# Mutating a nanobody against a chelicerate PDZ domain-containing protein

The target is a PDZ domain-containing protein from Chelicerata: MEQVTRVRLVQFQKNTDEPMGITLKLDEDGRCIVARIMHGGMIHRQATLHVGDEIREINGISVANQTVESLQRMLRDARGSVTFKIVPSYRSAPPPCEYFRINPPPVLERLV

The starting nanobody, numbered sequentially like the target, is: EVQLVESGGGLVQAGGSLRLSCVASGIDIEGDILAWYRQPPGNERDWVATINDDDTFYADSVKGRFTVSRDNAKNTLYLQMNSLEPEDTATYYCWDNDEPIWGQGTLVTVSS

Predicted complex (target, then binder):
Amino acid sequence: MEQVTRVRLVQFQKNTDEPMGITLKLDEDGRCIVARIMHGGMIHRQATLHVGDEIREINGISVANQTVESLQRMLRDARGSVTFKIVPSYRSAPPPCEYFRINPPPVLERLV
Amino acid sequence: EVQLVESGGGLVQAGGSLRLSCVASGIDIEGDILAWYRQPPGNERDWVATINDDDTFYADSVKGRFTVSRDNAKNTLYLQMNSLEPEDTATYYCWDNDEPIWGQGTLVTVSS
């Protein structure tokens, strides 16, 4: 039985040098995951991304085979509309628990 | 009770230096995304600097003059401010994203 992966396009505006307010990490399979969301930051206020979301593309550019540092630089340089192609962390229902993040793992996260 | 308390503000002549401290109590800041913001008199609160692990980010207006750092053993975030200019006059606020919580602020006045 074949499983269909649901993807979404989400968009936000980035107009300053301030970090957009998420951290990214690579998981065990090399997937780019939203690890933390800064409270009151751009992403938090727009509610466009959630902890655990997998990022597949940024402005149409695949994240595959890129380092977190390379993705960080790409996003730090981005201005205007930034579009993400994502796989949401939950498929048919909102998370059953608290939306806020508790203590993060320390390794290989990059704030963007 | 979780608390951030800033100190080290004061009156300084242009070209001078100050070191701000932000002492956290009731939480452990290790691993948290931490930031400094400032609010000039009669203006909106502006982002100054962010630190996450070894990554530091600075507003263009302070780059090369200000250094954000932390001492996890003292549970303290620092902002070293060099080559101060009158435009740096503001109340400086410490921010811990992962709580989230703001400090009470410390006033910095830079005279010409």

None of these binders has been made or assayed, so every structure and binding effect is a prediction.

## Round 1: Phe57Tyr + Asn97Phe

This pair is predicted to be deleterious. In the binder's CDR2, Tyr57 lies against target Pro19, Arg76 and Leu111, just as Phe did. In CDR3, Phe97 stays on target Met38 but cannot make Asn's hydrogen bond to the His39 backbone. Bonds to target Arg36 and Gln72 also disappear, and neither mutation can be singled out. The starting design remains the current lead.

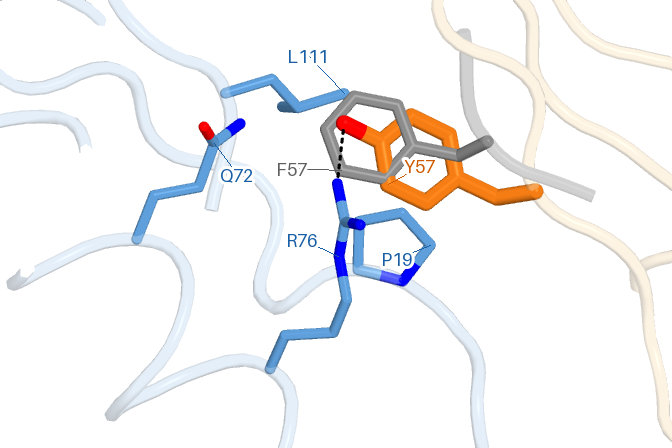
Phe57Tyr beside target Pro19, Gln72, Arg76 and Leu111, with the old side chain gray, the new one orange and target residues blue. Each close-up shows one of several predicted models, with close polar atoms joined by dashes; the text goes by what most predictions agree on, which may be fewer bonds.

## Round 2: Asp55Gln

The prediction for Asp55Gln is damaging. Asp55, in CDR2, hydrogen bonds to target Gln72 and forms a salt bridge with Arg110. Neutral Gln trades these for packing on Arg110 and Leu111 and a bond to the Leu111 backbone. Binder Asp54 takes over the salt bridge, but binder Phe57 leaves target Arg76, and the exchange apparently falls short.

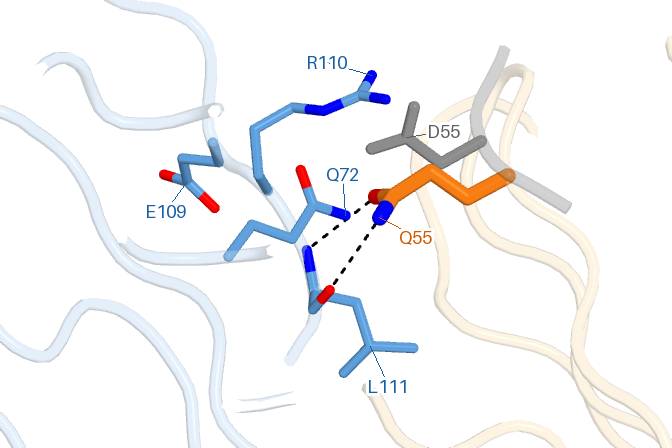
Asp55Gln with target Gln72, Glu109, Arg110 and Leu111.

## Round 3: Asp55His + Asn97Gln

Together these are predicted to be strongly deleterious. Both replace small hydrogen-bonding side chains with larger ones, but the variant has no reliable placement on the target, so contacts cannot explain the result.

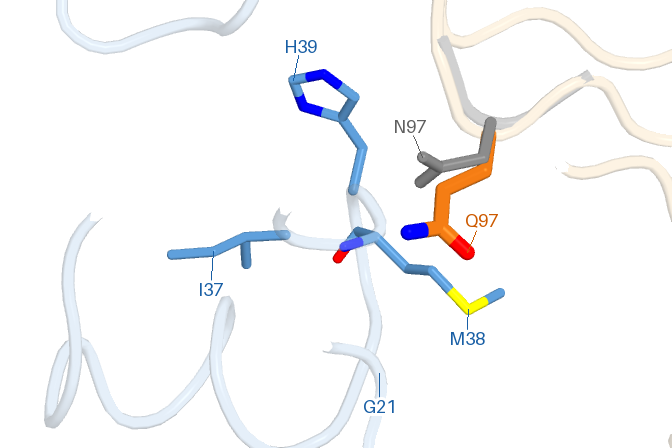
Asn97Gln, overlaid on the earlier design's pose, near target Gly21, Ile37, Met38 and His39.

## Round 4: Asn97Tyr

Asn97Tyr is predicted to be advantageous and becomes the current lead. Tyr gives up Asn's hydrogen bond to the target's His39 backbone while staying on Met38, whose flexible, nonpolar side chain is generally a good partner for a ring. Binder Asp60 also stops sitting close to the like-charged target Asp17. Either effect could help offset the loss of binder Gly31 and Ile33 contacts with target Arg36.

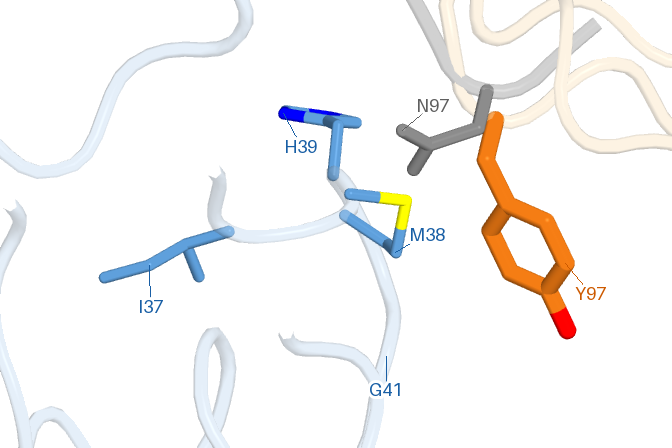
Asn97Tyr among target Ile37, Met38, His39 and Gly41.

## Round 5: Asn52Phe + Phe57Leu

These CDR2 mutations are predicted to be beneficial, and both enter the current lead. Where Asn52 touched only target Leu111, Phe also reaches Arg36 and Glu109. The smaller Leu57 lets go of target Asp17 but keeps Pro19, Arg76 and Leu111.

The binder shifts, restoring its Gly31 backbone bond to target Arg36 and moving its Asp55 salt bridge from Arg110 to Arg76. Broader packing at 52 is a plausible contributor, though neither mutation is tried alone.

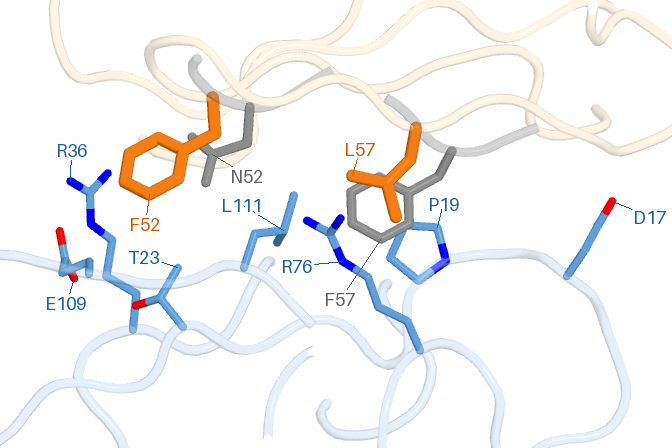
Asn52Phe and Phe57Leu with target Asp17, Pro19, Thr23, Arg36, Arg76, Glu109 and Leu111.

## Round 6: Asp55His

On its own, Asp55His is predicted to be severely damaging. It removes the carboxylate that engages target Gln72 and Arg76, and no dependable binding position emerges. A bulky ring without negative charge may fit this spot poorly, which could also account for round 3.

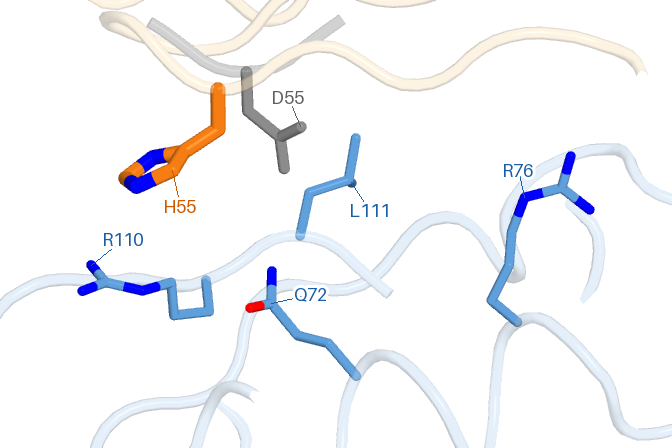
Asp55His near target Gln72, Arg76, Arg110 and Leu111.

## Round 7: Asp55Gln + Leu57Tyr

The combination is predicted to be advantageous, and the current lead adopts both. Gln55 loses the salt bridge to target Arg76 but keeps the Gln72 bond, rests on Arg110 and hydrogen bonds to the backbone of Glu109 and Leu111. Tyr57 preserves Leu's packing and adds bonds to target Gln72 and the Leu111 backbone. Nearby, binder Asp54 pairs with target Arg110, and binder Thr56 gains a backbone bond with Arg76.

Both residues appeared earlier in variants that fared worse. Their value may depend on each other, or on the surroundings created by Phe52 and Tyr97.

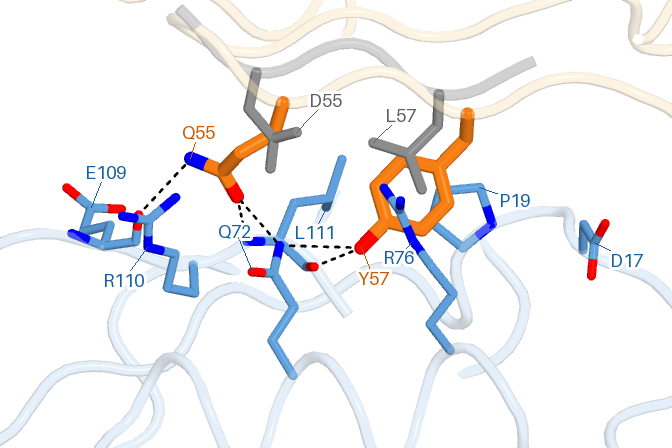
Asp55Gln and Leu57Tyr with target Asp17, Pro19, Gln72, Arg76, Glu109, Arg110 and Leu111.

## Round 8: Ile33Gly + Thr50His

A strongly deleterious effect is predicted here. Ile33, in CDR1, spans target Met38 and Leu111, whereas Gly has no side chain and makes no lasting contact. In CDR2, His50 keeps Thr's contact with target Pro19 and extends to Leu111, but polar links to Arg36, Arg76 and Arg110 are lost. Emptying one spot and crowding another could both contribute.

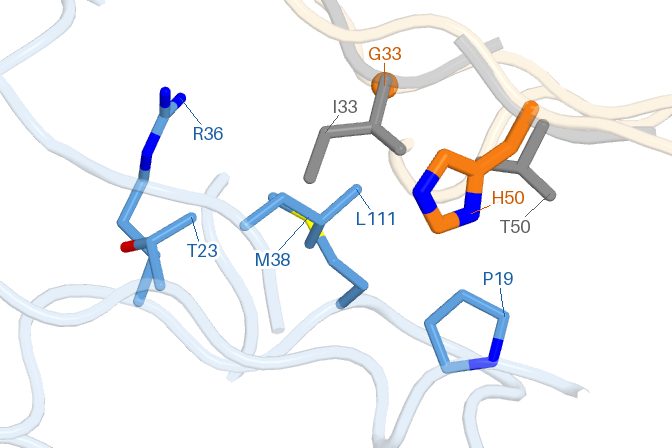
Ile33Gly and Thr50His with target Pro19, Thr23, Arg36, Met38 and Leu111.

## Round 9: Thr50Leu

Thr50Leu is predicted to be highly damaging. Thr sits against target Pro19, while the larger Leu contacts Leu111 instead, and the binder's framework Lys63 loses its salt bridge with target Asp17. Pairing leucines sounds attractive, but this position seems to suit a compact side chain.

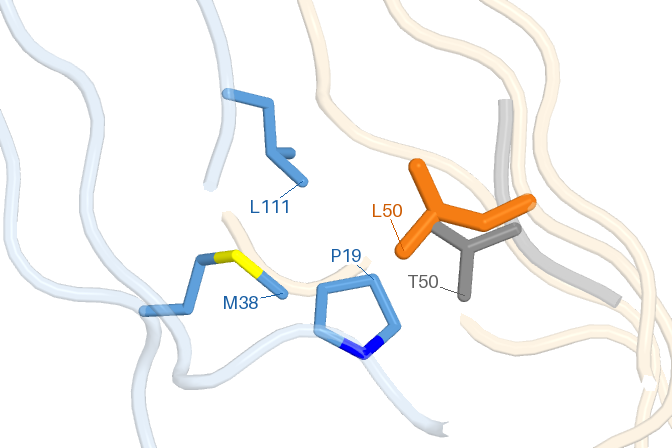
Thr50Leu near target Pro19, Met38 and Leu111.

## Round 10: Thr50Leu + Pro100Glu

This pair, too, is predicted to be highly damaging. Leu50 again swaps target Pro19 for Leu111, while Glu100 in CDR3 touches target His39 as Pro did. Thr50Leu is costly by itself, so we learn only that Glu100 does not rescue it.

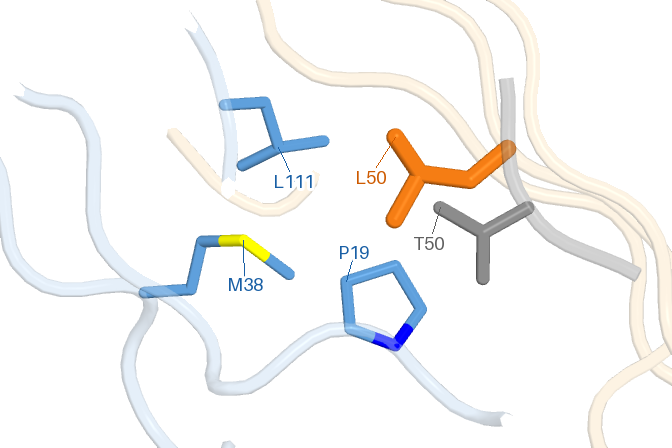
Thr50Leu alongside target Pro19, Met38 and Leu111.

## Round 11: Ile33Ser + Thr50Leu

The predicted effect is sharply deleterious. Small, polar Ser33 loses target Leu111 and only grazes Met38. Leu50 touches both Pro19 and Leu111 this time, but the binder shifts and sheds contacts with target Arg36, Glu109 and Arg110. Extra bulk at 50 does not appear to substitute for Ile33.

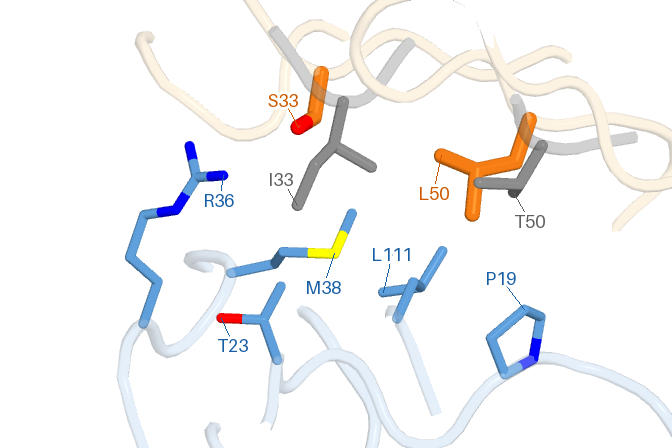
Ile33Ser and Thr50Leu with target Pro19, Thr23, Arg36, Met38 and Leu111.

## Round 12: Asp32Trp + Tyr57Glu

These mutations are predicted to be very damaging. Like the Asp it replaces, Trp32 in CDR1 stays peripheral, merely brushing target Arg36 and now Arg101. Glu57 gains a salt bridge with target Arg76 but abandons Tyr's bonds to Gln72 and Leu111. Binder residues 33, 52 and 57 all lose their packing on Leu111, a likely cost, although Trp32 may share responsibility.

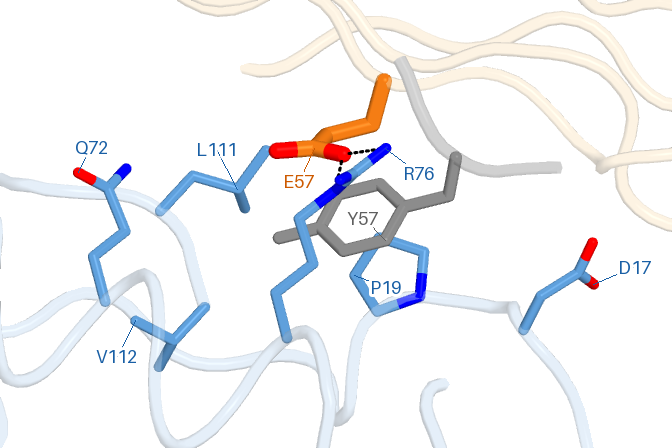
Tyr57Glu with target Asp17, Pro19, Gln72, Arg76, Leu111 and Val112.

## Round 13: Ile33Ser

Alone, Ile33Ser is predicted to be strongly deleterious. Ser still touches target Met38 but no longer reaches Leu111, and a backbone-to-backbone bond between binder Tyr97 and target His39 does not compensate. Along with the Gly variant, this suggests that position 33 needs enough nonpolar bulk to span Met38 and Leu111.

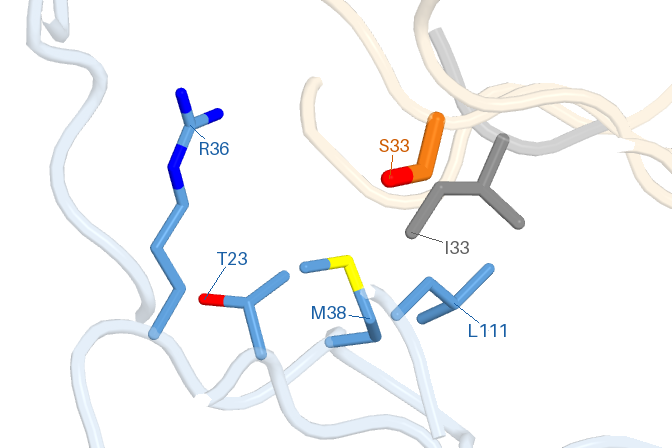
Ile33Ser near target Thr23, Arg36, Met38 and Leu111.

## Round 14: Trp95Arg + Tyr97Phe

This CDR3 pair is predicted to be severely damaging. Trp95 has only a glancing contact with target His39, whereas Arg hydrogen bonds to its backbone. Phe97 keeps target Met38 and a backbone bond to His39, and adds Gly21. Despite these local gains, CDR2 loses contacts with target Pro19, Arg76 and Arg110, perhaps because removing the large Trp disturbs the binder's own packing.

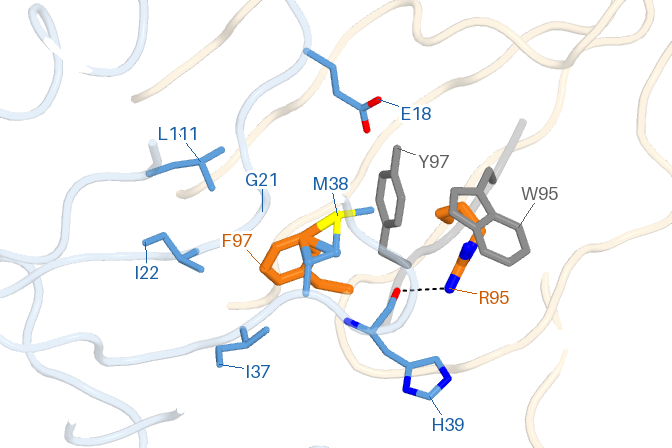
Trp95Arg and Tyr97Phe with target Glu18, Gly21, Ile22, Ile37, Met38, His39 and Leu111.

## Round 15: Gly31Asp + Tyr97Phe

The prediction is again strongly deleterious. Gly31, in CDR1, bonds through its backbone to target Arg36, while Asp loses that link and touches Pro105. Phe97 stays on target Met38 without the His39 bond. Glycine's flexibility or tyrosine's hydroxyl may matter, but this round cannot separate them.

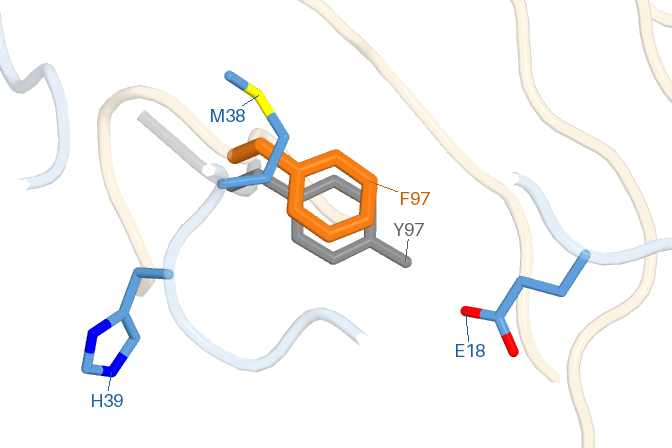
Tyr97Phe beside target Glu18, Met38 and His39.

## Round 16: Asp54Glu + Asp98Glu

Lengthening both acids is predicted to be damaging. In CDR3, Glu98 retains Asp's salt bridge with target Arg36. In CDR2, Glu54 loses the bridge to target Arg110 and finds no stable partner. That points tentatively to position 54, where reach may matter as well as charge.

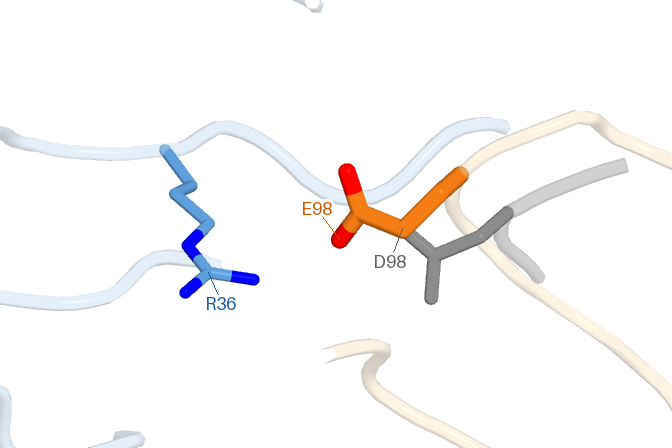
Asp98Glu with target Arg36.

## Round 17: Phe52Glu + Gln55Asp

The pair is predicted to be severely deleterious. It removes the ring lying across target Thr23, Arg36, Glu109 and Leu111, along with the amide that bonds to the target's backbone. No trustworthy pose results, so any explanation is speculative. Asp55 served in earlier leads, which casts suspicion on placing Glu52 near target Glu109.

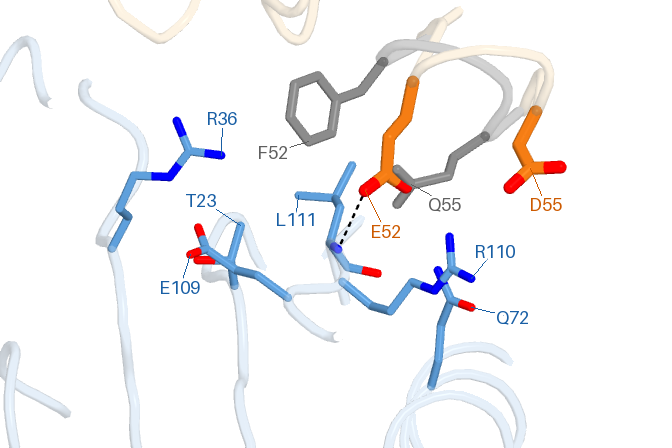
Phe52Glu and Gln55Asp with target Thr23, Arg36, Gln72, Glu109, Arg110 and Leu111.

## Round 18: Asp54Asn

Asp54Asn is predicted to be highly damaging. Asn has nearly Asp's shape but no charge, and the salt bridge with target Arg110 dwindles to a faint contact. The Glu54 variant also lost that bridge yet suffered less, so the negative charge itself may be useful here.

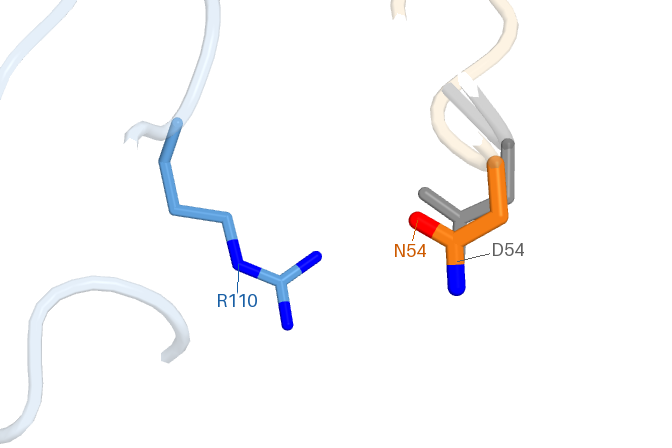
Asp54Asn with target Arg110.

## The resulting design

The best design is the lead from round 7, carrying Asn52Phe + Asp55Gln + Phe57Tyr + Asn97Tyr. It is predicted to bind far better than the start, with a confidently modelled interface.

Its sequence is: EVQLVESGGGLVQAGGSLRLSCVASGIDIEGDILAWYRQPPGNERDWVATIFDDQTYYADSVKGRFTVSRDNAKNTLYLQMNSLEPEDTATYYCWDYDEPIWGQGTLVTVSS

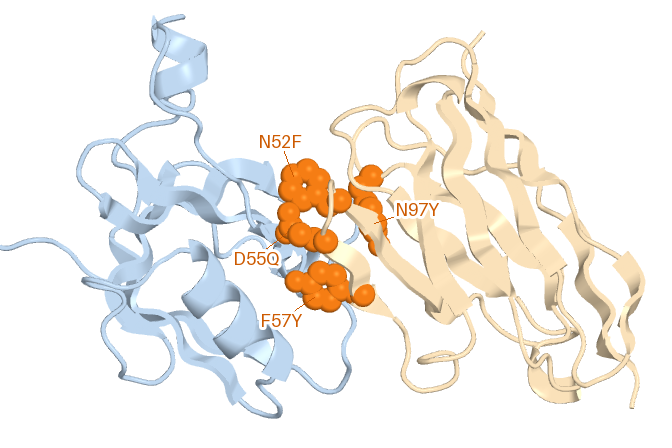
The final complex, with the target pale blue, the binder pale orange and side chains that differ from the start as orange spheres.

## What this target wants from a binder

The predictions favor nonpolar packing around target Leu111 and Met38. On the binder, Ile33 spans the two, Phe52 and Tyr57 flank Leu111, and Tyr97 rests on Met38. Compact Thr50 and framework Trp47 sit against target Pro19.

Around that core, they favor precisely placed polar groups. Binder Gln55 and Tyr57 work as a pair, bonding to target Gln72 and the backbone around Leu111. Binder Asp54 and Asp98 meet target Arg110 and Arg36, while the Gly31 backbone also engages Arg36.

The clearest things to avoid, by these predictions, are shrinking position 33, enlarging 50, removing the charge at 54 and putting His at 55. Glu at 52 or 57, Phe at 97 and replacements for Gly31 or Trp95 also look unfavorable, though each was tried only alongside another mutation.